# Nanobody variants against a DUF3846 protein

The target is a DUF3846 domain-containing protein from Gammaproteobacteria.

Target sequence: MSVAIKFEIKGTPTTGYVLFKTYEEIGYNKLASFQQLVGGLIEPVAYIDGAVLLMNENALNDGLLAWRVPPELERIVPEHFRVNGHKVLCGPVILVADDGEDYHGFKTVELAENALK

Starting nanobody, numbered sequentially along the chain: QVQLVESGGGVVQPGRSLRLSCAASGFIDNILAQGWYRQAPGKQRELVARIYVGGGFTNYADSVKGRFTISRDNSKNTMYLQMNSLKPEDTAVYYCAANVVVDGGPVQPYWGQGTQVTVSS

Predicted starting complex, target first:
Amino acid sequence: MSVAIKFEIKGTPTTGYVLFKTYEEIGYNKLASFQQLVGGLIEPVAYIDGAVLLMNENALNDGLLAWRVPPELERIVPEHFRVNGHKVLCGPVILVADDGEDYHGFKTVELAENALK
Amino acid sequence: QVQLVESGGGVVQPGRSLRLSCAASGFIDNILAQGWYRQAPGKQRELVARIYVGGGFTNYADSVKGRFTISRDNSKNTMYLQMNSLKPEDTAVYYCAANVVVDGGPVQPYWGQGTQVTVSS
């Protein structure tokens, strides 16, 4: 199993917006999987022990949806993402494993969740 | 509802310096990042430098690293681009931008009118 944690905001001005947390399979072509999940070329926005948070590198200019980070991401998202009292990210974001040589999916959902602790 | 006013463009010889300014006004509390973009004739607009308001973290295009410096004076709500060692390939219209965020909505870019920088002998 090769899995990423994905955070994705969905909704409309009429329905309101909801942040979804899902577990997504990473295929053999890891880069293609990462790019498909974030909706474009990837940009690392946070490094933690054994993991990296990836965002769409064009999210700010492509009009992607902004969302307030949930408590579980507050510790790992850098302070420069704070605006008007709260940290925000834009568009789909994924957490993947980083062994210092390569980005890859976590072997299990449990390992992915342990990286957030 | 963010207004951006650029200044500081001009014509200079290669190797010289210019400093661009961008004053922001209006609803400025929700600006996540500000940046300078440039567009040369026949080319796509490209990011030159970006600064995040909440902490001063910066990004630069590879072509300007070591020569250009983005900075921000929070007390004046003004962003600057110090452009040193200018080259003819830096010739472009330079645009100031701000990325405004609202919770649960699209990030909204606001743009200035642009200021011409021409580097020629």
């Amino acid at each position: 199993m090769s899995v990423a944690i994905k955070f994705e905001i969905k909704g409309t001005p009429t329905t309101g917006y909801v942040l979804f947390k899902t577990y997504e399979e990473i295929g053999y072509n890891k880069l293609a999987s990462f790019q498909q999940l974030v909706g474009g070329l990837i940009e690392p926005v946070a490094y933690i022990d054994g993991a990296v948070l990836l965002m769409n590198e064009n999210a700010l200019n492509d009009g992607l949806l902004a969302w307030r980070v949930p408590p579980e991401l507050e510790r790992i998202v850098p302070e420069h993402f704070r605006v008007n009292g709260h940290k925000v990210l834009c568009g789909p974001v994924i957490l993947v494993a980083d062994d210092g040589e390569d980005y890859h999916g976590f072997k299990t959902v449990e390992l992915a969740e342990n990286a957030l602790k | 509802q963010v207004q951006l006013v650029e200044s500081g463009g001009g014509v200079v010889q290669p190797g010289r310096s210019l400093r661009l300014s961008c004053a922001a006004s209006g609803f400025i509390d929700n600006i996540l990042a500000q940046g300078w973009y440039r567009q040369a004739p026949g080319k796509q607009r490209e990011l030159v430098a970006r600064i995040y308001v909440g902490g001063g973290f910066t990004n630069y295009a590879d072509s300007v690293k070591g020569r250009f410096t983005i900075s921000r004076d929070n007390s004046k709500n003004t962003m600057y681009l110090q452009m040193n060692s200018l080259k003819p390939e830096d010739t472009a219209v330079y645009y100031c931008a701000a990325n405004v965020v609202v919770d649960g909505g699209p990030v909204q870019p606001y743009w200035g009118q642009g200021t011409q920088v021409t580097v020629s002998s």

Every structure and binding effect described here is computed rather than measured.

## Variant 1: L32D/V107R

L32D/V107R is predicted to bind far more weakly than the starting design, which remains the parent. In the parent, CDR1 Leu32 rests against the target's Phe81 and Val88, while CDR3 Val107 meets target Leu60 and Cys90 and shares a backbone hydrogen bond with Leu64. The variant cannot be placed reliably. Charged groups probably suit these nonpolar surfaces poorly, though neither change is tested alone.

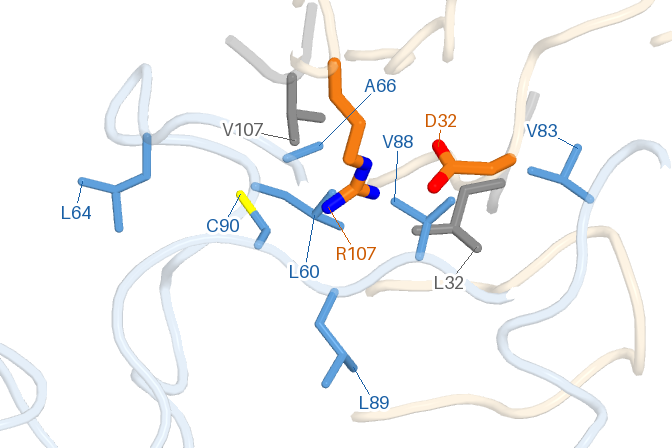
L32D and V107R near target Leu60, Val88 and Cys90, with old side chains gray, new ones orange and target residues blue. The close-ups each come from a single predicted structure, whose polar contacts are dashed; the text counts only contacts that most of the models share.

## Variant 2: A33V/F57P/D103E

A33V/F57P/D103E scores above the parent and replaces it. Val33 reaches target Leu60, which alanine only grazed, and CDR2 Pro57 keeps phenylalanine's contact with target His80. Asp103 formed a salt bridge with target Arg68; the longer Glu103 instead lies against both Trp67 and Arg68.

Nearby, binder Leu32 trades target Val88 for Leu60 and Val83, while binder Arg50 and Tyr52 leave Leu60. A snugger nonpolar fit may explain the gain, but the changes share the credit.

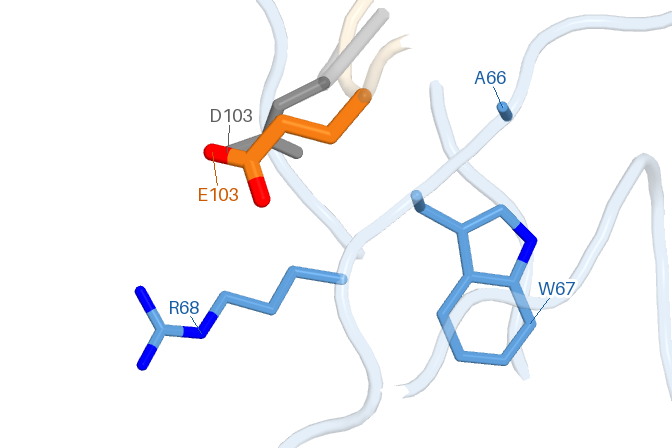
D103E beside target Ala66, Trp67 and Arg68.

## Variant 3: L32F

With L32F alone, the modelled interaction gets much weaker. The parent's Leu32 sits among target Leu60, Phe81 and Val83, whereas phenylalanine yields no dependable binding geometry. Both side chains are hydrophobic, so size or shape is the likely problem: a rigid ring may not fit where a branched chain does.

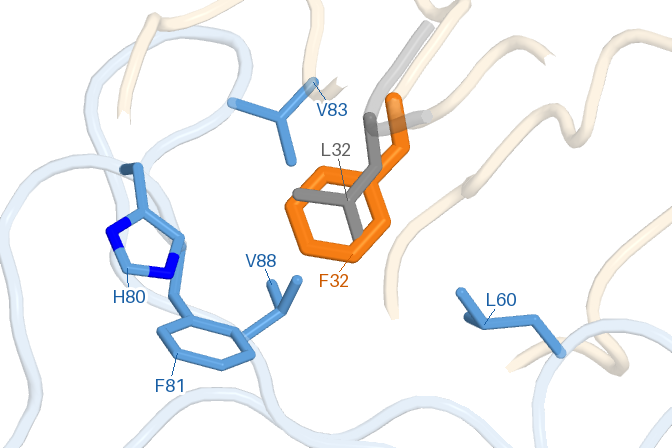
L32F among target Leu60, Phe81 and Val83.

## Variant 4: L32V/G105W

L32V/G105W ranks far lower than the parent and is dropped. Its placement is too uncertain to assign new contacts. Valine may be too short to span target Leu60, Phe81 and Val83 as leucine does. Alternatively, a bulky tryptophan may disturb CDR3 where Gly105 hydrogen-bonds to the backbone of target Ala66.

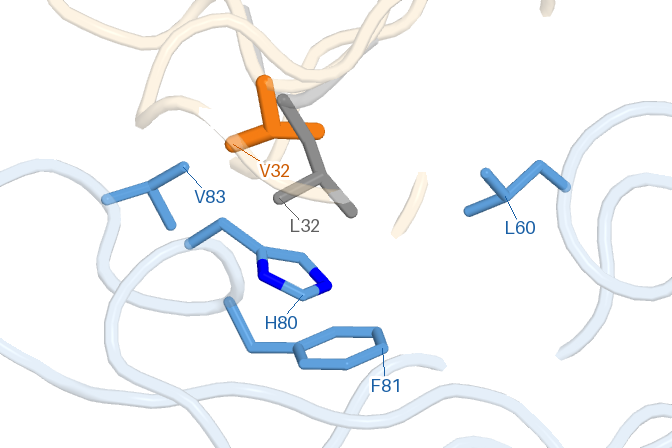
L32V laid onto the parent's pose, near target Leu60, Phe81 and Val83.

## Variant 5: L32F/G54N/N99Q

L32F/G54N/N99Q is predicted to diminish binding sharply, and the parent stands. The parent's Gly54 skims target His80 and its Asn99 touches target Leu60, but the variant gives no trustworthy complex for comparison. L32F was already very costly alone, so little can be concluded about the other two changes.

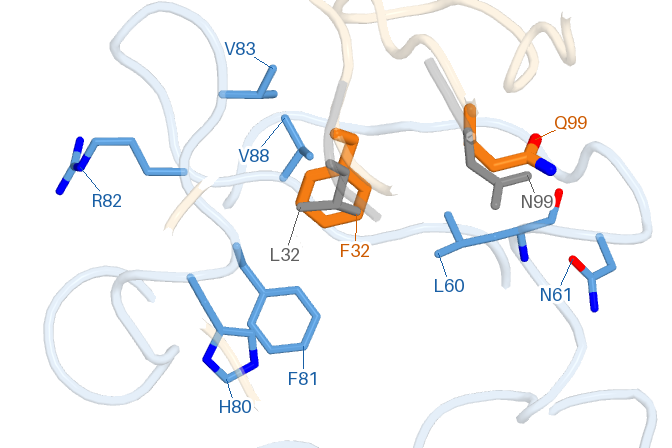
L32F and N99Q with target Leu60, Asn61, Phe81 and Val83.

## Variant 6: L32S/E103Y/G104F

L32S/E103Y/G104F scores below the parent and is set aside. Tyr103 keeps glutamate's contacts with target Trp67 and Arg68, adds Val88 and hydrogen-bonds to His86. Phe104 reaches target Ile9, Tyr17 and Trp67 but lacks glycine's backbone bond to Ala66.

Meanwhile, the small, polar Ser32 gives up leucine's contacts and only brushes target Val83. Binder Tyr37 loses its hydrogen bond to target Asn61, and binder Asn99 and Val107 come away from target Leu60. The added aromatic surface apparently cannot repay these losses.

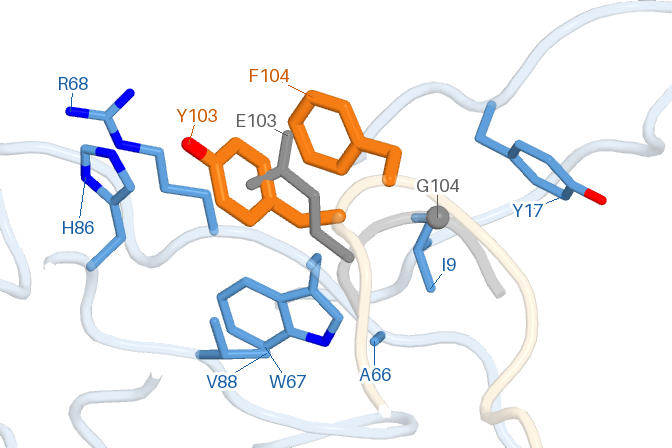
E103Y and G104F near target Ile9, Tyr17, Trp67, Arg68 and His86.

## Variant 7: V33A/Y52W/V102L

The modelled interaction weakens with V33A/Y52W/V102L, so none of these changes is kept. Ala33 nearly loses target Leu60, although Trp52 reaches it while retaining tyrosine's contacts with His80 and Phe81. Leu102 finds no stable partner, where valine grazed target Ala66.

CDR3 gains contacts at Pro106, Val107 and Pro109, but its Glu103 leaves target Trp67 and Arg68, and its Gly104 loses the backbone bond to Ala66. Either this rearrangement or the smaller residue 33 could be responsible.

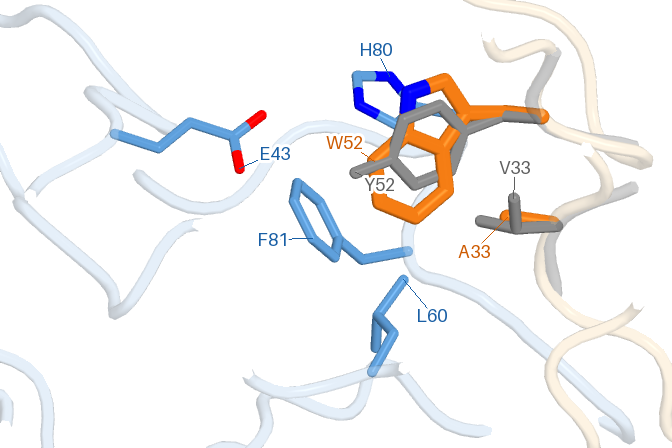
Y52W and V33A around target Leu60, His80 and Phe81.

## Variant 8: E103R

E103R is predicted to bind more weakly, and the parent keeps glutamate. Glu103 lies along target Trp67 and Arg68, whereas Arg103 makes no lasting contact; binder Val107 also loses target Gly63. Repulsion between the new positive charge and Arg68 is a plausible cause.

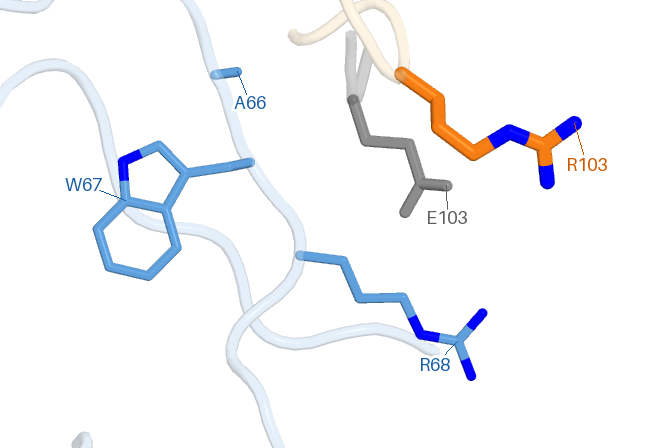
E103R next to target Ala66, Trp67 and Arg68.

## Variant 9: E103D/P106E/V107L

E103D/P106E/V107L scores far below the parent and is discarded. No reliable complex emerges. Aspartate at 103 was compatible with the starting interface, so suspicion falls mainly on the other changes. Pro106 leans on target Leu65 and probably stiffens the loop, a role glutamate would fill poorly. At 107, leucine may crowd the space valine occupies between target Leu60, Gly63 and Cys90, straining the backbone bond to Leu64.

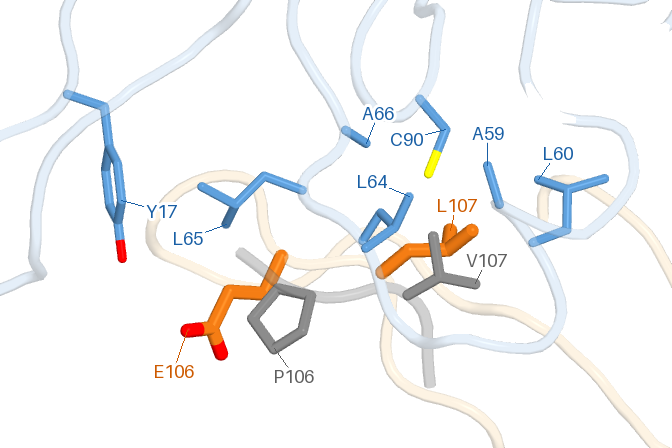
V107L and P106E near target Leu60, Leu64, Leu65 and Cys90.

## Variant 10: G54A/G105N

G54A/G105N is predicted to boost binding and becomes the parent. Ala54 settles against target His80, which glycine hardly reached, while Asn105 preserves the backbone hydrogen bond to target Ala66. The added methyl group may help, and replacing either glycine could reduce loop flexibility. The two contributions cannot be separated here.

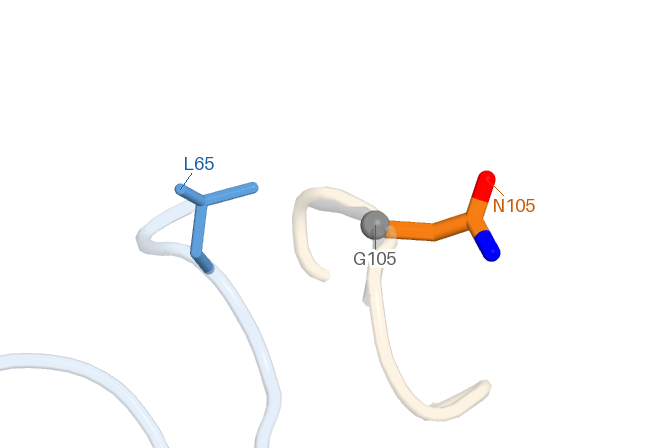
G105N beside target Leu65.

## Variant 11: A54E/N99Y/P109T

A54E/N99Y/P109T ranks higher, and all three changes carry forward. Asn99 touched target Leu60 and hydrogen-bonded to its backbone; Tyr99 covers both Leu60 and Asn61 and hydrogen-bonds to the latter. Glu54 keeps alanine's contact with target His80. Thr109 just reaches Leu60, where proline had no steady partner, and binder Leu32 loses its Leu60 contact.

A ring with a polar tip seems well suited to neighbouring leucine and asparagine residues, although tyrosine's effect is not isolated.

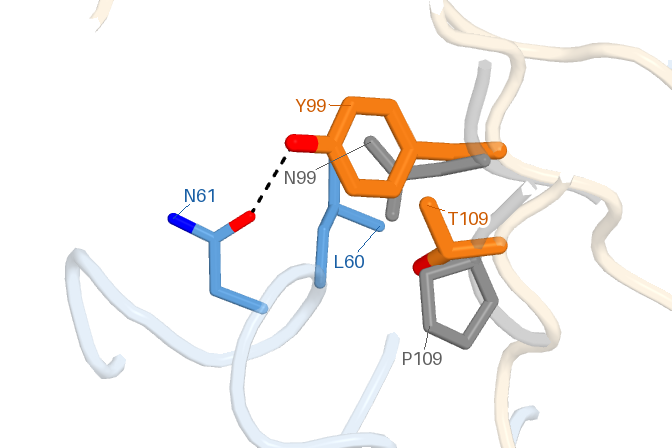
N99Y and P109T by target Leu60 and Asn61.

## Variant 12: E54A

E54A, a return to alanine, is predicted to bind more tightly and gives the next parent. Both side chains touch target His80. Elsewhere, binder Asn30 gains a hydrogen bond to target Asn84, and binder Glu103 loses target Trp67.

Alanine may supply the His80 contact without the cost of partly burying a charge near target Glu79. The previous variant thus appears to have improved despite its glutamate, showing how a favorable combination can hide an unfavorable change.

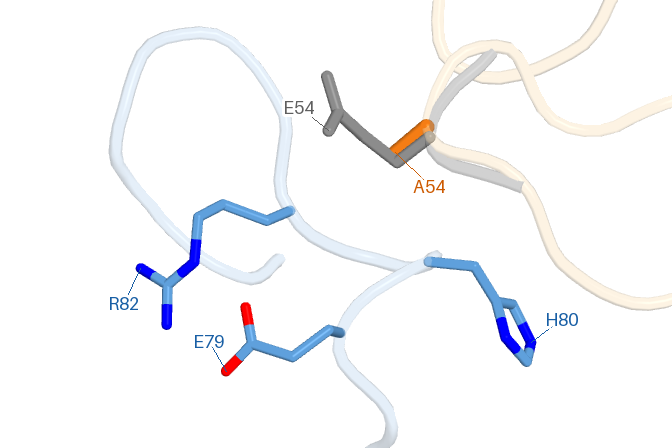
E54A near target Glu79, His80 and Arg82.

## Variant 13: G55L

G55L ranks lower, so glycine stays. Gly55 lies at the fringe of target His80, and leucine forms no persistent contact. This small difference does not explain the result; CDR2 may need a backbone shape that glycine adopts more easily.

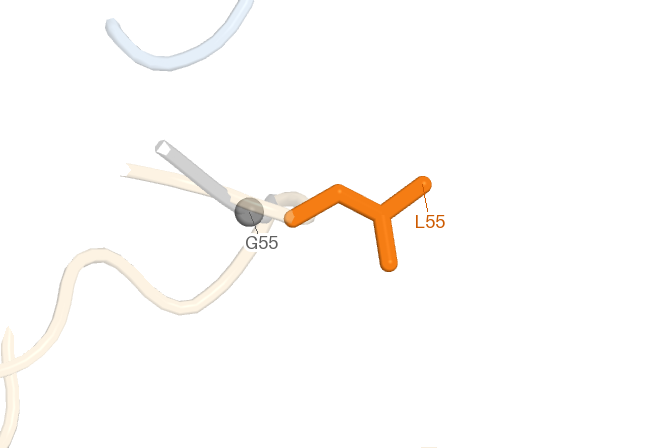
G55L, with no target residue close enough to be drawn.

## Variant 14: D29H

D29H scores about level with the parent, which is retained. Aspartate and histidine alike make only glancing contact with target Val83 and Asn84. This CDR1 position seems too peripheral for the swap to matter.

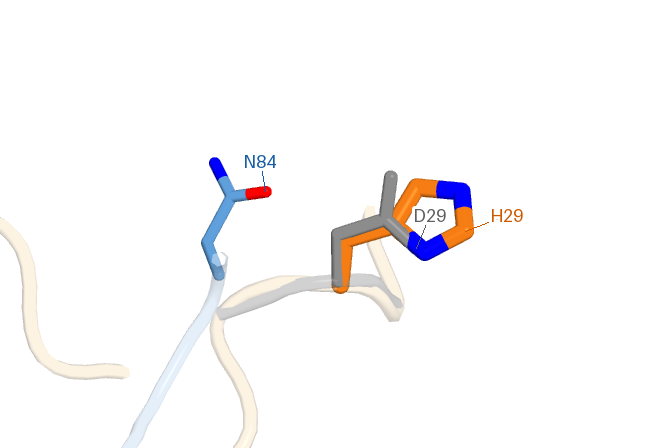
D29H beside target Asn84.

## Variant 15: N30R/Y52D/Y99R

With N30R/Y52D/Y99R, the modelled interaction becomes far weaker, and the parent is unchanged. The variant has no credible bound arrangement. In the parent, Asn30 touches target Val83 and hydrogen-bonds to Asn84, Tyr52 lies against target His80 and Phe81, and Tyr99 covers target Leu60 and Asn61. Charged replacements probably disrupt this ring packing and hydrogen bonding, though no single change can be blamed.

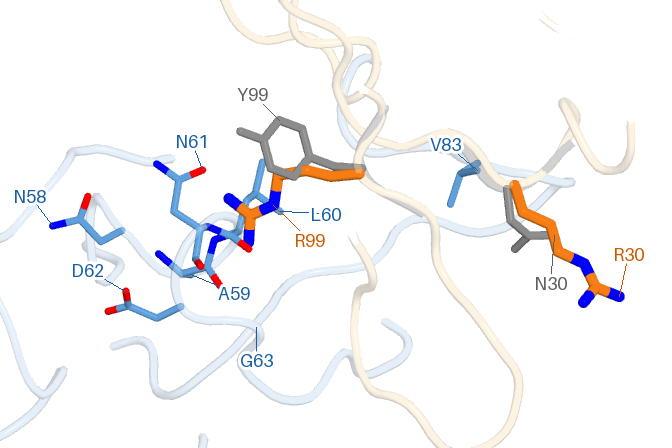
Y99R and N30R laid onto the parent's pose, near target Leu60, Asn61 and Val83.

## Variant 16: E103Y/G104M

E103Y/G104M is predicted to diminish binding and is not adopted. Tyr103 contacts target Arg68 as glutamate did. Met104 adds target Ile9 and Tyr17 while keeping glycine's backbone bond to Ala66, and binder Asn30 slips off target Val83.

The contacts alone do not account for the decline. Losing the negative charge near Arg68, or straining the loop with a side chain at 104, would fit both this result and variant 6.

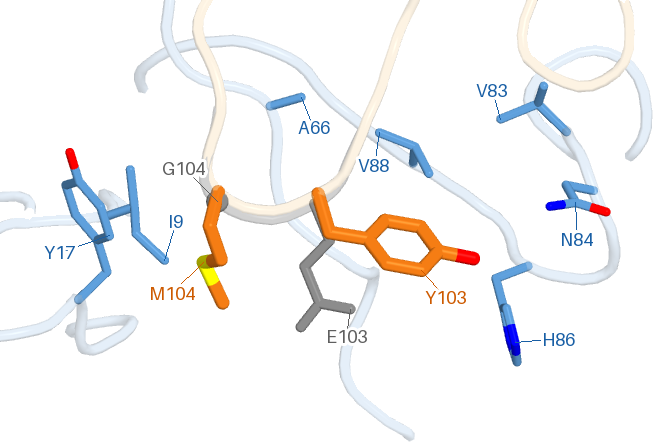
G104M and E103Y near target Ile9, Tyr17, Ala66 and His86.

## The final design

Variant 12 is the best overall and ranks far higher than the start. It carries A33V/G54A/F57P/N99Y/D103E/G105N/P109T, and its interface is predicted with confidence.

Final sequence: QVQLVESGGGVVQPGRSLRLSCAASGFIDNILVQGWYRQAPGKQRELVARIYVAGGPTNYADSVKGRFTISRDNSKNTMYLQMNSLKPEDTAVYYCAAYVVVEGNPVQTYWGQGTQVTVSS

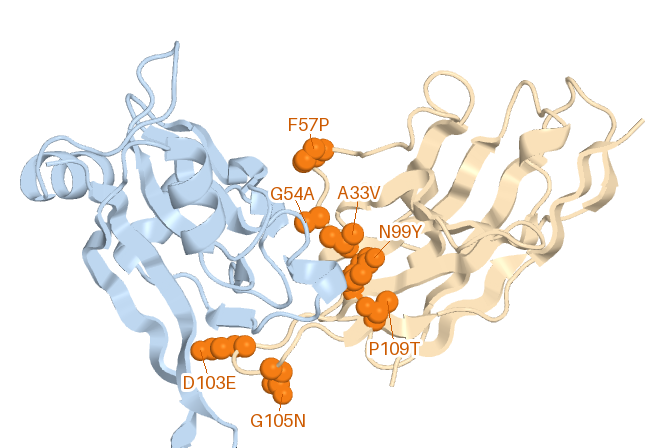
The final complex, with the target pale blue, the binder pale orange and side chains that differ from the start as orange spheres.

## What this target wants from a binder

The predictions favor closely fitted nonpolar side chains over target Leu60, Phe81, Val88 and Cys90, supplied by binder Leu32, Val33, Val101 and Val107. Around target His80, they favor the binder's aromatic Tyr52 and compact Ala54 and Pro57. Neutral polar groups complete this surface: binder Tyr99 and framework Tyr37 hydrogen-bond to target Asn61, and binder Asn30 to target Asn84.

CDR3 also engages through its backbone, with Gly104 and Asn105 bonding to target Ala66 and Val107 to target Leu64. Its Pro106 rests on target Leu65, and an acidic residue at 103 appears to suit target Arg68.

Single changes argue against phenylalanine at binder position 32, glutamate at 54, leucine at 55 and arginine at 103. Combined changes suggest, less directly, avoiding charges at 32, 52, 99 and 107 and bulky residues at 104 and 105. Overall, the predictions favor preserving the fit around target Leu60 and the CDR3 backbone bonds over reaching for extra contacts with large side chains.